Student: How does a binder grip a site where greasy side chains lie among charged ones and exposed backbone?

Tutor: It has to cover nonpolar surface without stranding polar groups. Here the target is a response regulator transcription factor from Myxococcales, and the binder has 94 residues. All structures and binding effects are computed and would need experiments to confirm them.

Student: The target sequence is: MQKHSLPDPLLELQSDVRTLVVGDDPLVRQGFVARLGDAASGQASAHEDIPEALEDTEANVVLWDLGPRAASPTAGTLDFAVPLVALVAHGSSAQDLLAAGALGVLRRDVSTERLLRALGTVLHGLAVIDPVLLDERNPTTAVPPARLTPEMDVEPLTARETEVLELVASGLSNKQIADELGISAHTVKFHVNAILGKLDVHSRTEAVVKAMQLGVVLV

The starting binder is: SRSASGIRVYVKGDFLVIELNGPDGSLAIALRLTSPDPRLERARDAIRLIVSSYLGARASVHIRRDPDGDLELLIIIRFDDDDDAFIIYARVPR

Predicted starting complex, target first:
């Protein structure tokens, strides 16, 4: 048992979700409202009503149930003041909705847990898609995972440079690194640039990868 | 040792896509290739949490636009019951 109890990390994604629920079937719409509980903040029966409904509520995300029929959206845009998650019928494709401005495309049978996570995720600037709705034709690049294999050769970093690199690998900004080490952000930048030069790389990200391959940084 | 076979990263259209397959089912999350830096910072934490949950692992995520304008993604995955670490590194031209 951990000494300090932390909240479930995924719950952080959905803590500020306020949803406008949109759909033409009032029974289905009310079902989504009940499932969302406190995360529901308004309703509308038609997507044409979304702009007015957003003015009338505090909603920061739209959930639009397109209904049981596979259909393309109308010619209009889905680029509203807040992100939109579309629920679509089986057999639908996400591409048209994403092109129209939707940030979420899920099947209508999505679980409540996954729905809340998706609503929170789009608030963080990510699109969320059920993969079955993605057309697999013409992916441009696939990047397979690679296992880390430590190299026996070690680049000569100073002790301070190693400390800085470990904190970069942990995801800290230069300001956060400066606070952690008790030095200025300018000094951190100097160390980062020295690390880039010594490892013969052009970015912080490349430096982290190279250092792991050399066995200099453990993450 | 464990495998990171539950994650796929690729480019499709205007998006950098991360597909996940885990005990809770499949999910794709995606980031538009032209996203400005403030959105990249917000998205990074969400990606870390989602990847960690779907793989049952500790994930570290670094995402930024380098000086040449390329989008860089680094995901480091460690499984608690194993010392193995896996990486995904991609640089995607603008």
């Amino acid at each position: 048992m951990q000494k300090h109890s932390l909240p479930d990390p995924l719950l952080e994604l959905q803590s500020d979700v306020r949803t406008l629920v949109v759909g033409d079937d009032p029974l289905v719409r009310q079902g989504f409202v009940a499932r969302l509980g406190d995360a529901a903040s308004g309703q509308a029966s038609a997507h044409e009503d979304i702009p007015e409904a957003l003015e009338d509520t505090e909603a920061n995300v739209v959930l639009w149930d397109l209904g049981p029929r596979a259909a393309s959206p109308t010619a209009g845009t889905l680029d509203f003041a807040v992100p939109l998650v579309a629920l679509v019928a089986h057999g639908s494709s996400a591409q048209d909705l994403l092109a129209a401005g939707a940030l979420g495309v899920l099947r209508r049978d999505v679980s409540t847990e996954r729905l809340l996570r998706a609503l929170g995720t789009v608030l963080h600037g990510l699109a969320v898609i059920d993969p079955v709705l993605l057309d697999e034709r013409n992916p441009t690049t696939a990047v397979p995972p690679a296992r880390l294999t430590p190299e026996m050769d070690v680049e000569p970093l100073t002790a301070r440079e190693t400390e800085v690199l470990e904190l970069v690998a942990s995801g800290l900004s230069n300001k956060q690194i400066a606070d952690e080490l008790g030095i200025s952000a300018h000094t951190v930048k100097f160390h980062v640039n020295a690390i880039l030069g010594k490892l013969d790389v052009h970015s912080r990200t490349e430096a982290v990868v190279k250092a792991m391959q050399l066995g200099v940084v453990l993450v | 040792s464990r495998s990171a076979s539950g994650i796929r990263v690729y480019v499709k259209g205007d998006f950098l896509v991360i597909e996940l397959n885990g005990p809770d089912g499949s999910l794709a999350i995606a980031l538009r290739l032209t996203s400005p830096d403030p959105r990249l910072e917000r998205a990074r934490d969400a990606i870390r949490l989602i990847v960690s949950s779907y793989l049952g692992a500790r994930a570290s995520v670094h995402i930024r636009r380098d000086p040449d304008g390329d989008l860089e993604l680094l995901i480091i995955i460690r499984f608690d019951d194993d010392d193995d670490a896996f990486i995904i590194y991609a640089r995607v031209p603008r």

Each design makes swaps in the reference, the best binder so far. In the binder's helix, I50 rests on target L10, L13 and T121, while Y54 grazes target R114 and R117. Any binding penalty from I50->H with Y54->M?

Tutor: None predicted, and no bonus either. H50 hydrogen-bonds to T121, perhaps offsetting the lost leucine contacts, and M54 just brushes R114.

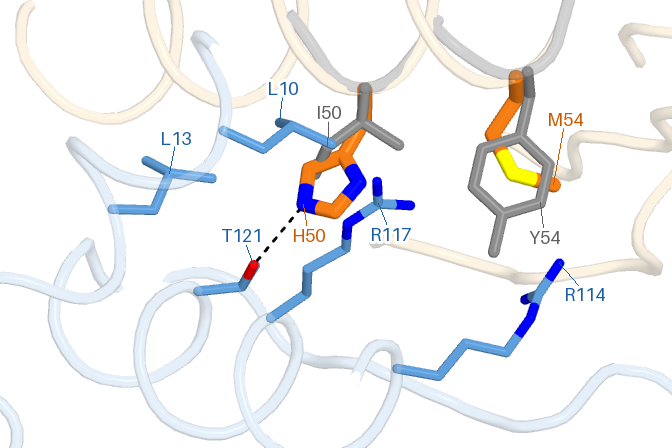
I50->H and Y54->M near target L10, L13, R114, R117 and T121, with old side chains gray, new ones orange and target residues blue. Each close-up shows one of several predicted models, with close polar atoms joined by dashes; the discussion ignores those that don't recur across predictions.

Student: Binder A43, in the helix, touches target L126, and I87, on the last strand, skims target V209 and M212. Would A43->L with I87->Y be a step backward?

Tutor: Yes, predicted binding worsens greatly, and no reliable pose emerges. Leucine may crowd a spot that fits alanine, but the swaps can't be separated.

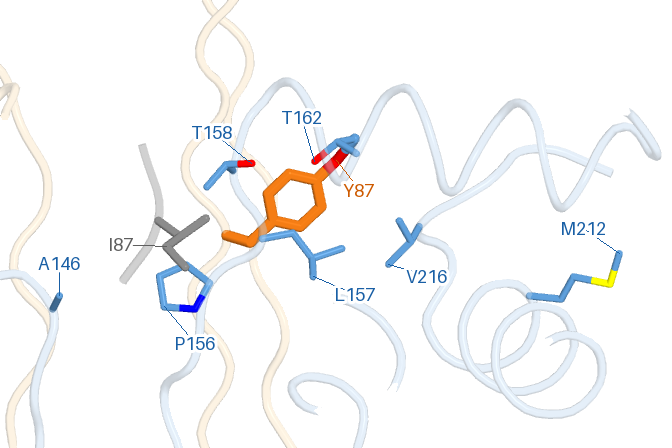
I87->Y with target A146, P156, L157 and M212.

Student: On the binder's first strand, Y10 lightly touches target L134, P139, T141 and A142, and K12 hydrogen-bonds to target D135's backbone. Are Y10->F and K12->Y predicted to strengthen or weaken binding?

Tutor: To strengthen it greatly, making this the reference. The pose shifts, F10 settles against L134 and A142, and Y12 keeps the backbone bond while covering target L98 and L134. The rings probably bury a greasy patch together.

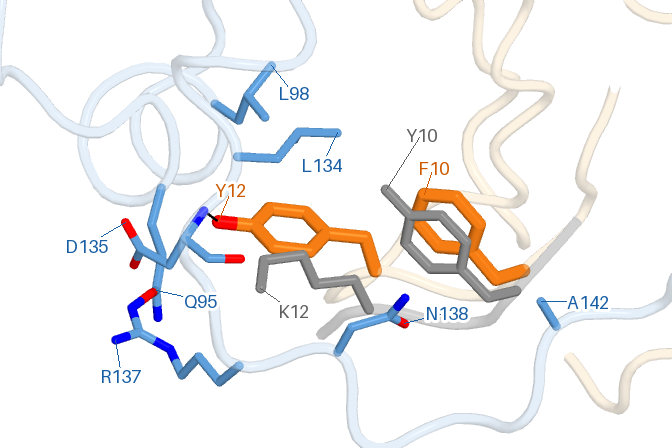
K12->Y and Y10->F with target L98, L134, D135 and A142.

Student: Binder F15, on the second strand, lies against target L98 and A127, and helix residue A46 against target H124. How would binding shift with F15->Y and A46->L?

Tutor: It would likely weaken sharply. Y15 keeps the same partners. L46 reaches target L13, T121 and L126, but binder I50 loses L13 and T121. The leucine may displace its neighbor, or the new hydroxyl may be awkward to bury.

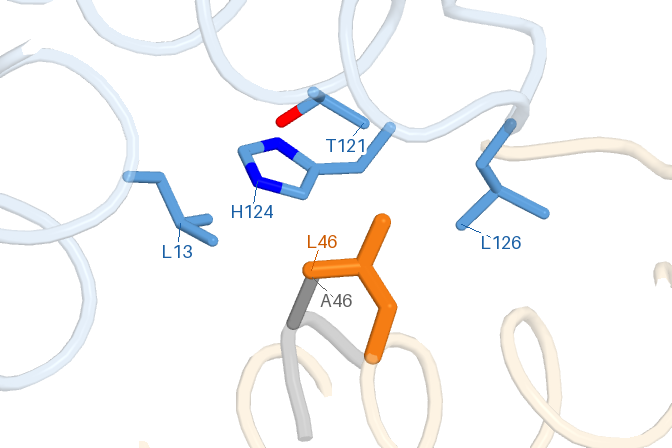
A46->L with target L13, T121, H124 and L126.

Student: Binder Y12 covers target L98 and L134, and loop residue G25 grazes target R114. What's the verdict on Y12->Q with G25->Y?

Tutor: Unfavorable: weaker predicted binding. Y25 leans on R114. Q12 keeps the backbone bond to target D135 but leaves both leucines, and binder F10 loses L134 too. That suggests the hydrogen bond alone can't replace the ring, though Y25 may contribute to the loss.

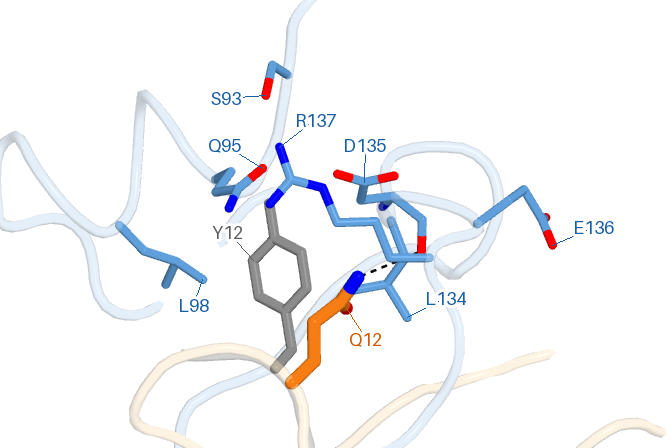
Y12->Q with target L98, L134 and D135.

Student: Binder R42, in the helix, hydrogen-bonds to target L123's backbone, and E72, on the fifth strand, to target T205. Any penalty from R42->L with E72->D?

Tutor: The prediction shows neither penalty nor bonus. L42 meets target H124, while the shorter D72 finds no lasting partner. Those hydrogen bonds seem dispensable, or the new packing compensates.

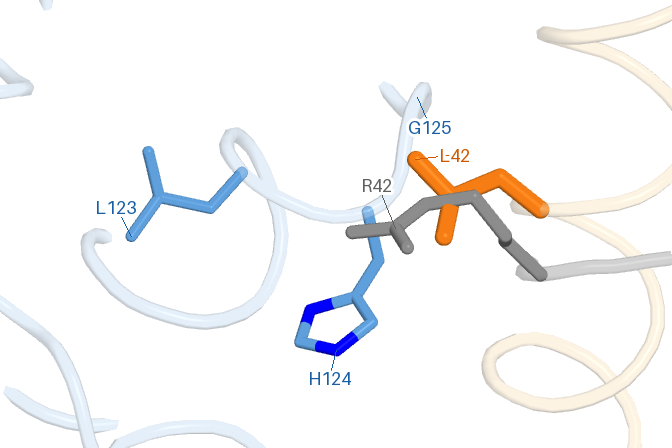
R42->L with target L123, H124 and G125.

Student: Binder L27, on the third strand, sits against target V128, and Y54 brushes target R117. Would L27->E with Y54->M be a step backward?

Tutor: Yes, modelled binding worsens. E27 keeps V128 and forms a salt bridge with R117, which M54 only skims. But the pose moves, breaking binder V9's backbone pairing with target V143. Since Y54->M was in a neutral design earlier, I suspect the charge beside a nonpolar residue.

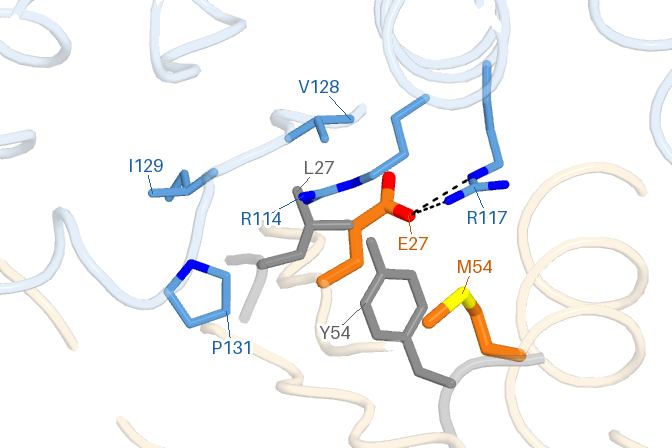
L27->E and Y54->M with target R114, R117 and V128.

Student: Binder A28 pairs backbones with target I129, and L74, on the fifth strand, contacts target T205 and V209. Should A28->V with L74->F strengthen or weaken binding?

Tutor: They're predicted to weaken it greatly. V28 adds target P131 and L134, and F74 moves to target A169 and M212. The binder shifts, losing V9's pairing and F10's contacts. Extra bulk at either position may pry the first strand away.

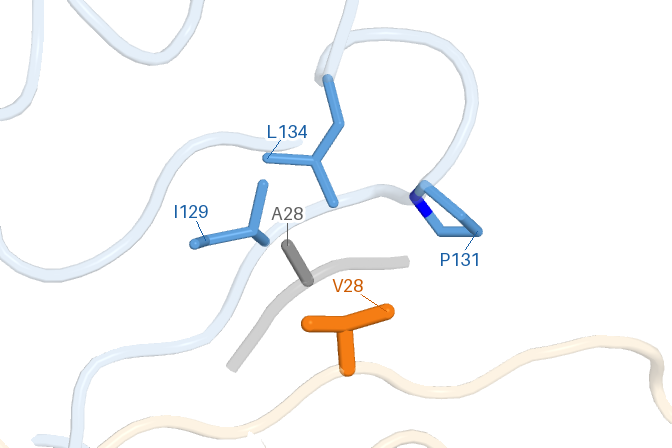
A28->V with target I129, P131 and L134.

Student: Binder L27 touches target V128, and I50 touches target L13 and T121. How would binding shift with L27->K and I50->T?

Tutor: It would probably fall steeply, and the model offers no trustworthy pose. Both swaps make greasy contacts more polar, and lysine might also be repelled by target R117.

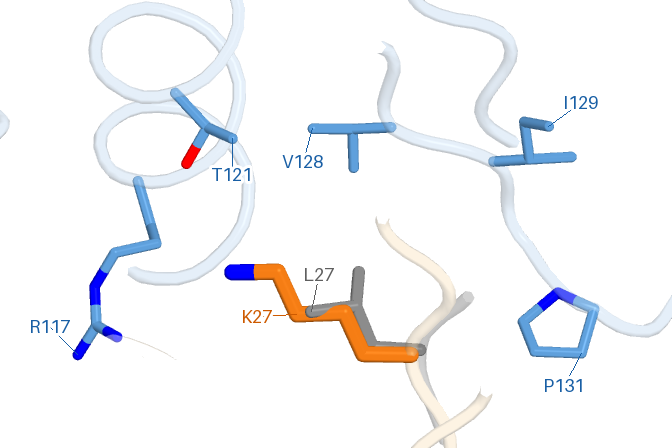
L27->K with target R117, T121 and V128.

Student: Binder A4, in a loop, touches target P145, and R32, on the third strand, grazes target L98 and G101. What's the verdict on A4->L with R32->A?

Tutor: Indifferent: no real predicted change. L4 still meets P145 and A32 has no steady partner, so both positions look peripheral.

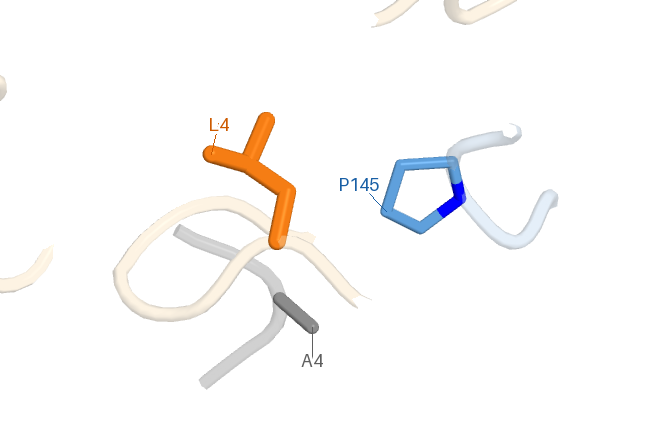
A4->L with target P145.

Student: On the binder's third strand, L27 meets target V128 and L31 meets target L126. Any penalty from L27->I with L31->G?

Tutor: None expected, nor any gain. I27 keeps V128, while G31 lets go of L126. The pose shifts, and binder L40 pairs backbones with target H124 as V9's pairing disappears, so gains and losses may cancel.

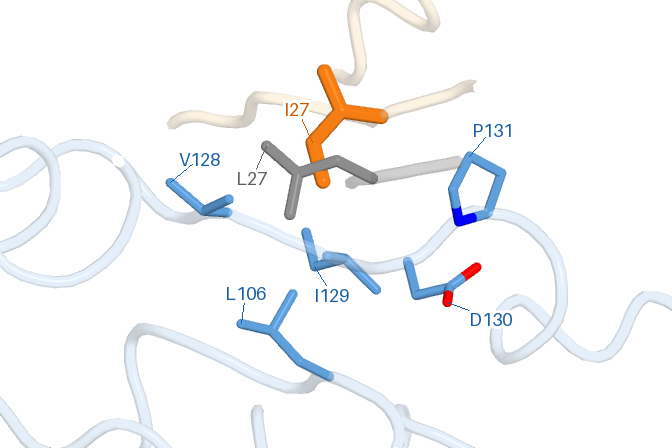
L27->I with target L106, V128 and I129.

Student: Binder F10 lies on target L134 and A142, and E19, on the second strand, on target P131. Would F10->Y with E19->M be a step backward?

Tutor: Yes, computed binding worsens. M19 keeps P131, but Y10 trades its partners for target P139, and binder Y12 loses target L98. The hydroxyl probably suits this nonpolar spot poorly, though M19 isn't cleared.

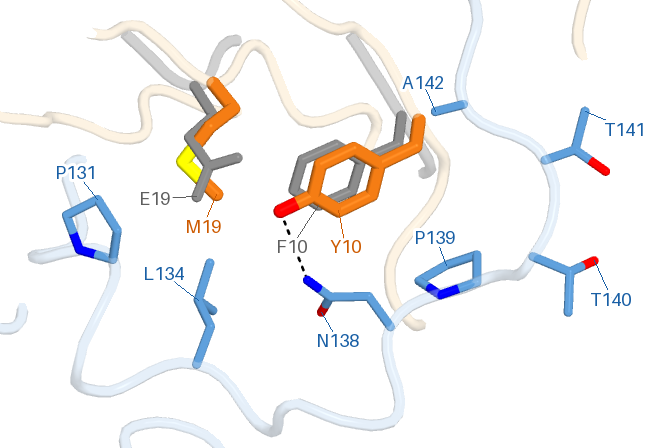
F10->Y and E19->M with target P131, L134, P139 and A142.

Student: Binder L27 touches target V128. Binder I87 now pairs backbones with target A146 and contacts target L148 and V209. Do L27->I and I87->Y strengthen or weaken binding?

Tutor: They're predicted to strengthen it, and this becomes the reference. I27 keeps V128, while Y87 keeps its partners and adds target R147. The ring may cover more of this loop, and branched isoleucine suits a strand, but neither swap is isolated. The earlier setback with Y87 may reflect A43->L or the different starting pose.

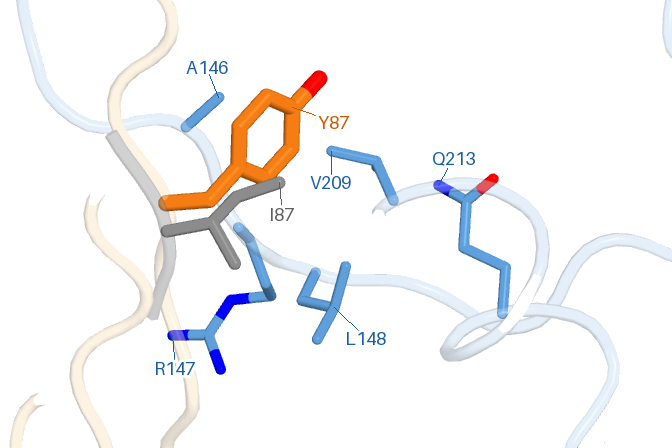
I87->Y with target A146, R147, L148 and V209.

Student: Binder Y87 lies along target A146 to L148, and I88 against target V143 and P145. How would binding shift with Y87->L and I88->K?

Tutor: It would probably hold level. The pose changes, with L87 meeting target V154 and K88 forming a salt bridge with target D153. These may make up for the old contacts, including V9's lost pairing.

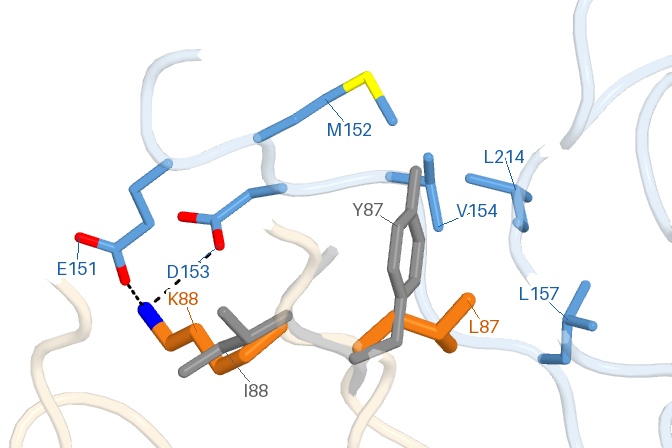
Y87->L and I88->K with target D153 and V154, the old binder overlaid on the new pose.

Student: Binder F86, on that same strand, touches target A146 and R147, and I88 touches target V143 and P145. What's the verdict on F86->L with I88->K?

Tutor: Indifferent, by prediction. The pose shifts, neither new residue holds a steady contact, and binder Y87 reaches target L157. The contacts don't explain why the losses cost so little.

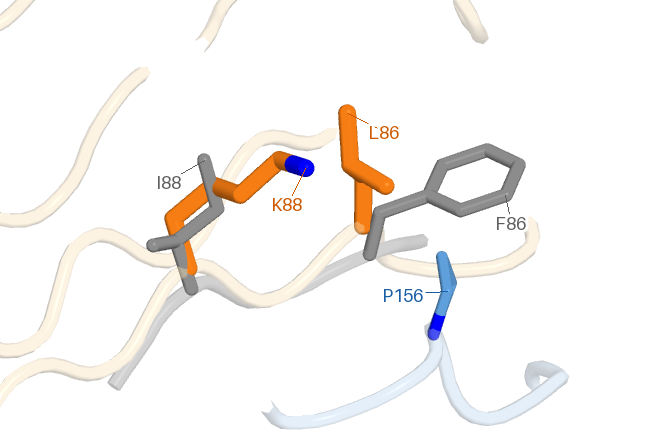
I88->K and F86->L with target P156, the old binder overlaid on the new pose.

Student: Which design is best overall?

Tutor: The one carrying Y10->F, K12->Y, L27->I and I87->Y. It has a confidently modelled interface and far stronger predicted binding than the start. Its sequence is: SRSASGIRVFVYGDFLVIELNGPDGSIAIALRLTSPDPRLERARDAIRLIVSSYLGARASVHIRRDPDGDLELLIIIRFDDDDDAFYIYARVPR

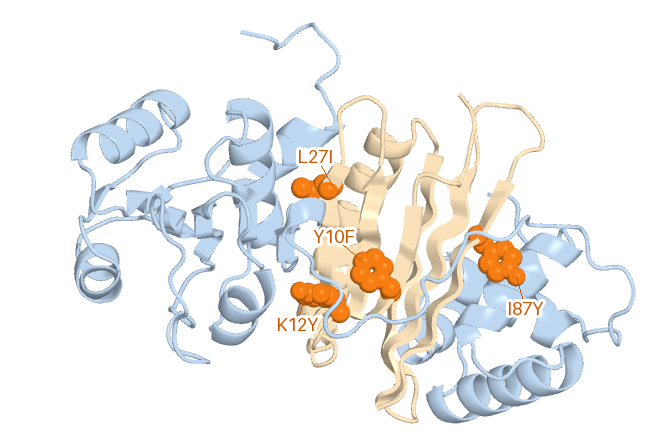
The final complex, with the target pale blue, the binder pale orange and side chains that differ from the start as orange spheres.

Student: So what does this target want?

Tutor: The predictions favor backbone pairing supported by well-fitted nonpolar side chains. Binder A28 and A30 pair with target I129 and A127, while V9, A85 and Y87 pair with the target's loop from V143 to L148.

The favored side chains are phenylalanine at binder position 10 and tyrosine at 12, covering target L134 and L98, leucine or isoleucine at 27 against target V128, and tyrosine at 87, although the last strand tolerates alternatives. Binder F15 and L74 are best retained on their nonpolar partners.

Since the swaps came in pairs, the warnings are tentative: avoid charge at binder position 27, extra bulk at 28, 43, 46 and 74, and added hydroxyls at 10 and 15. A new contact, even a salt bridge, may not help predicted binding if it unseats the others.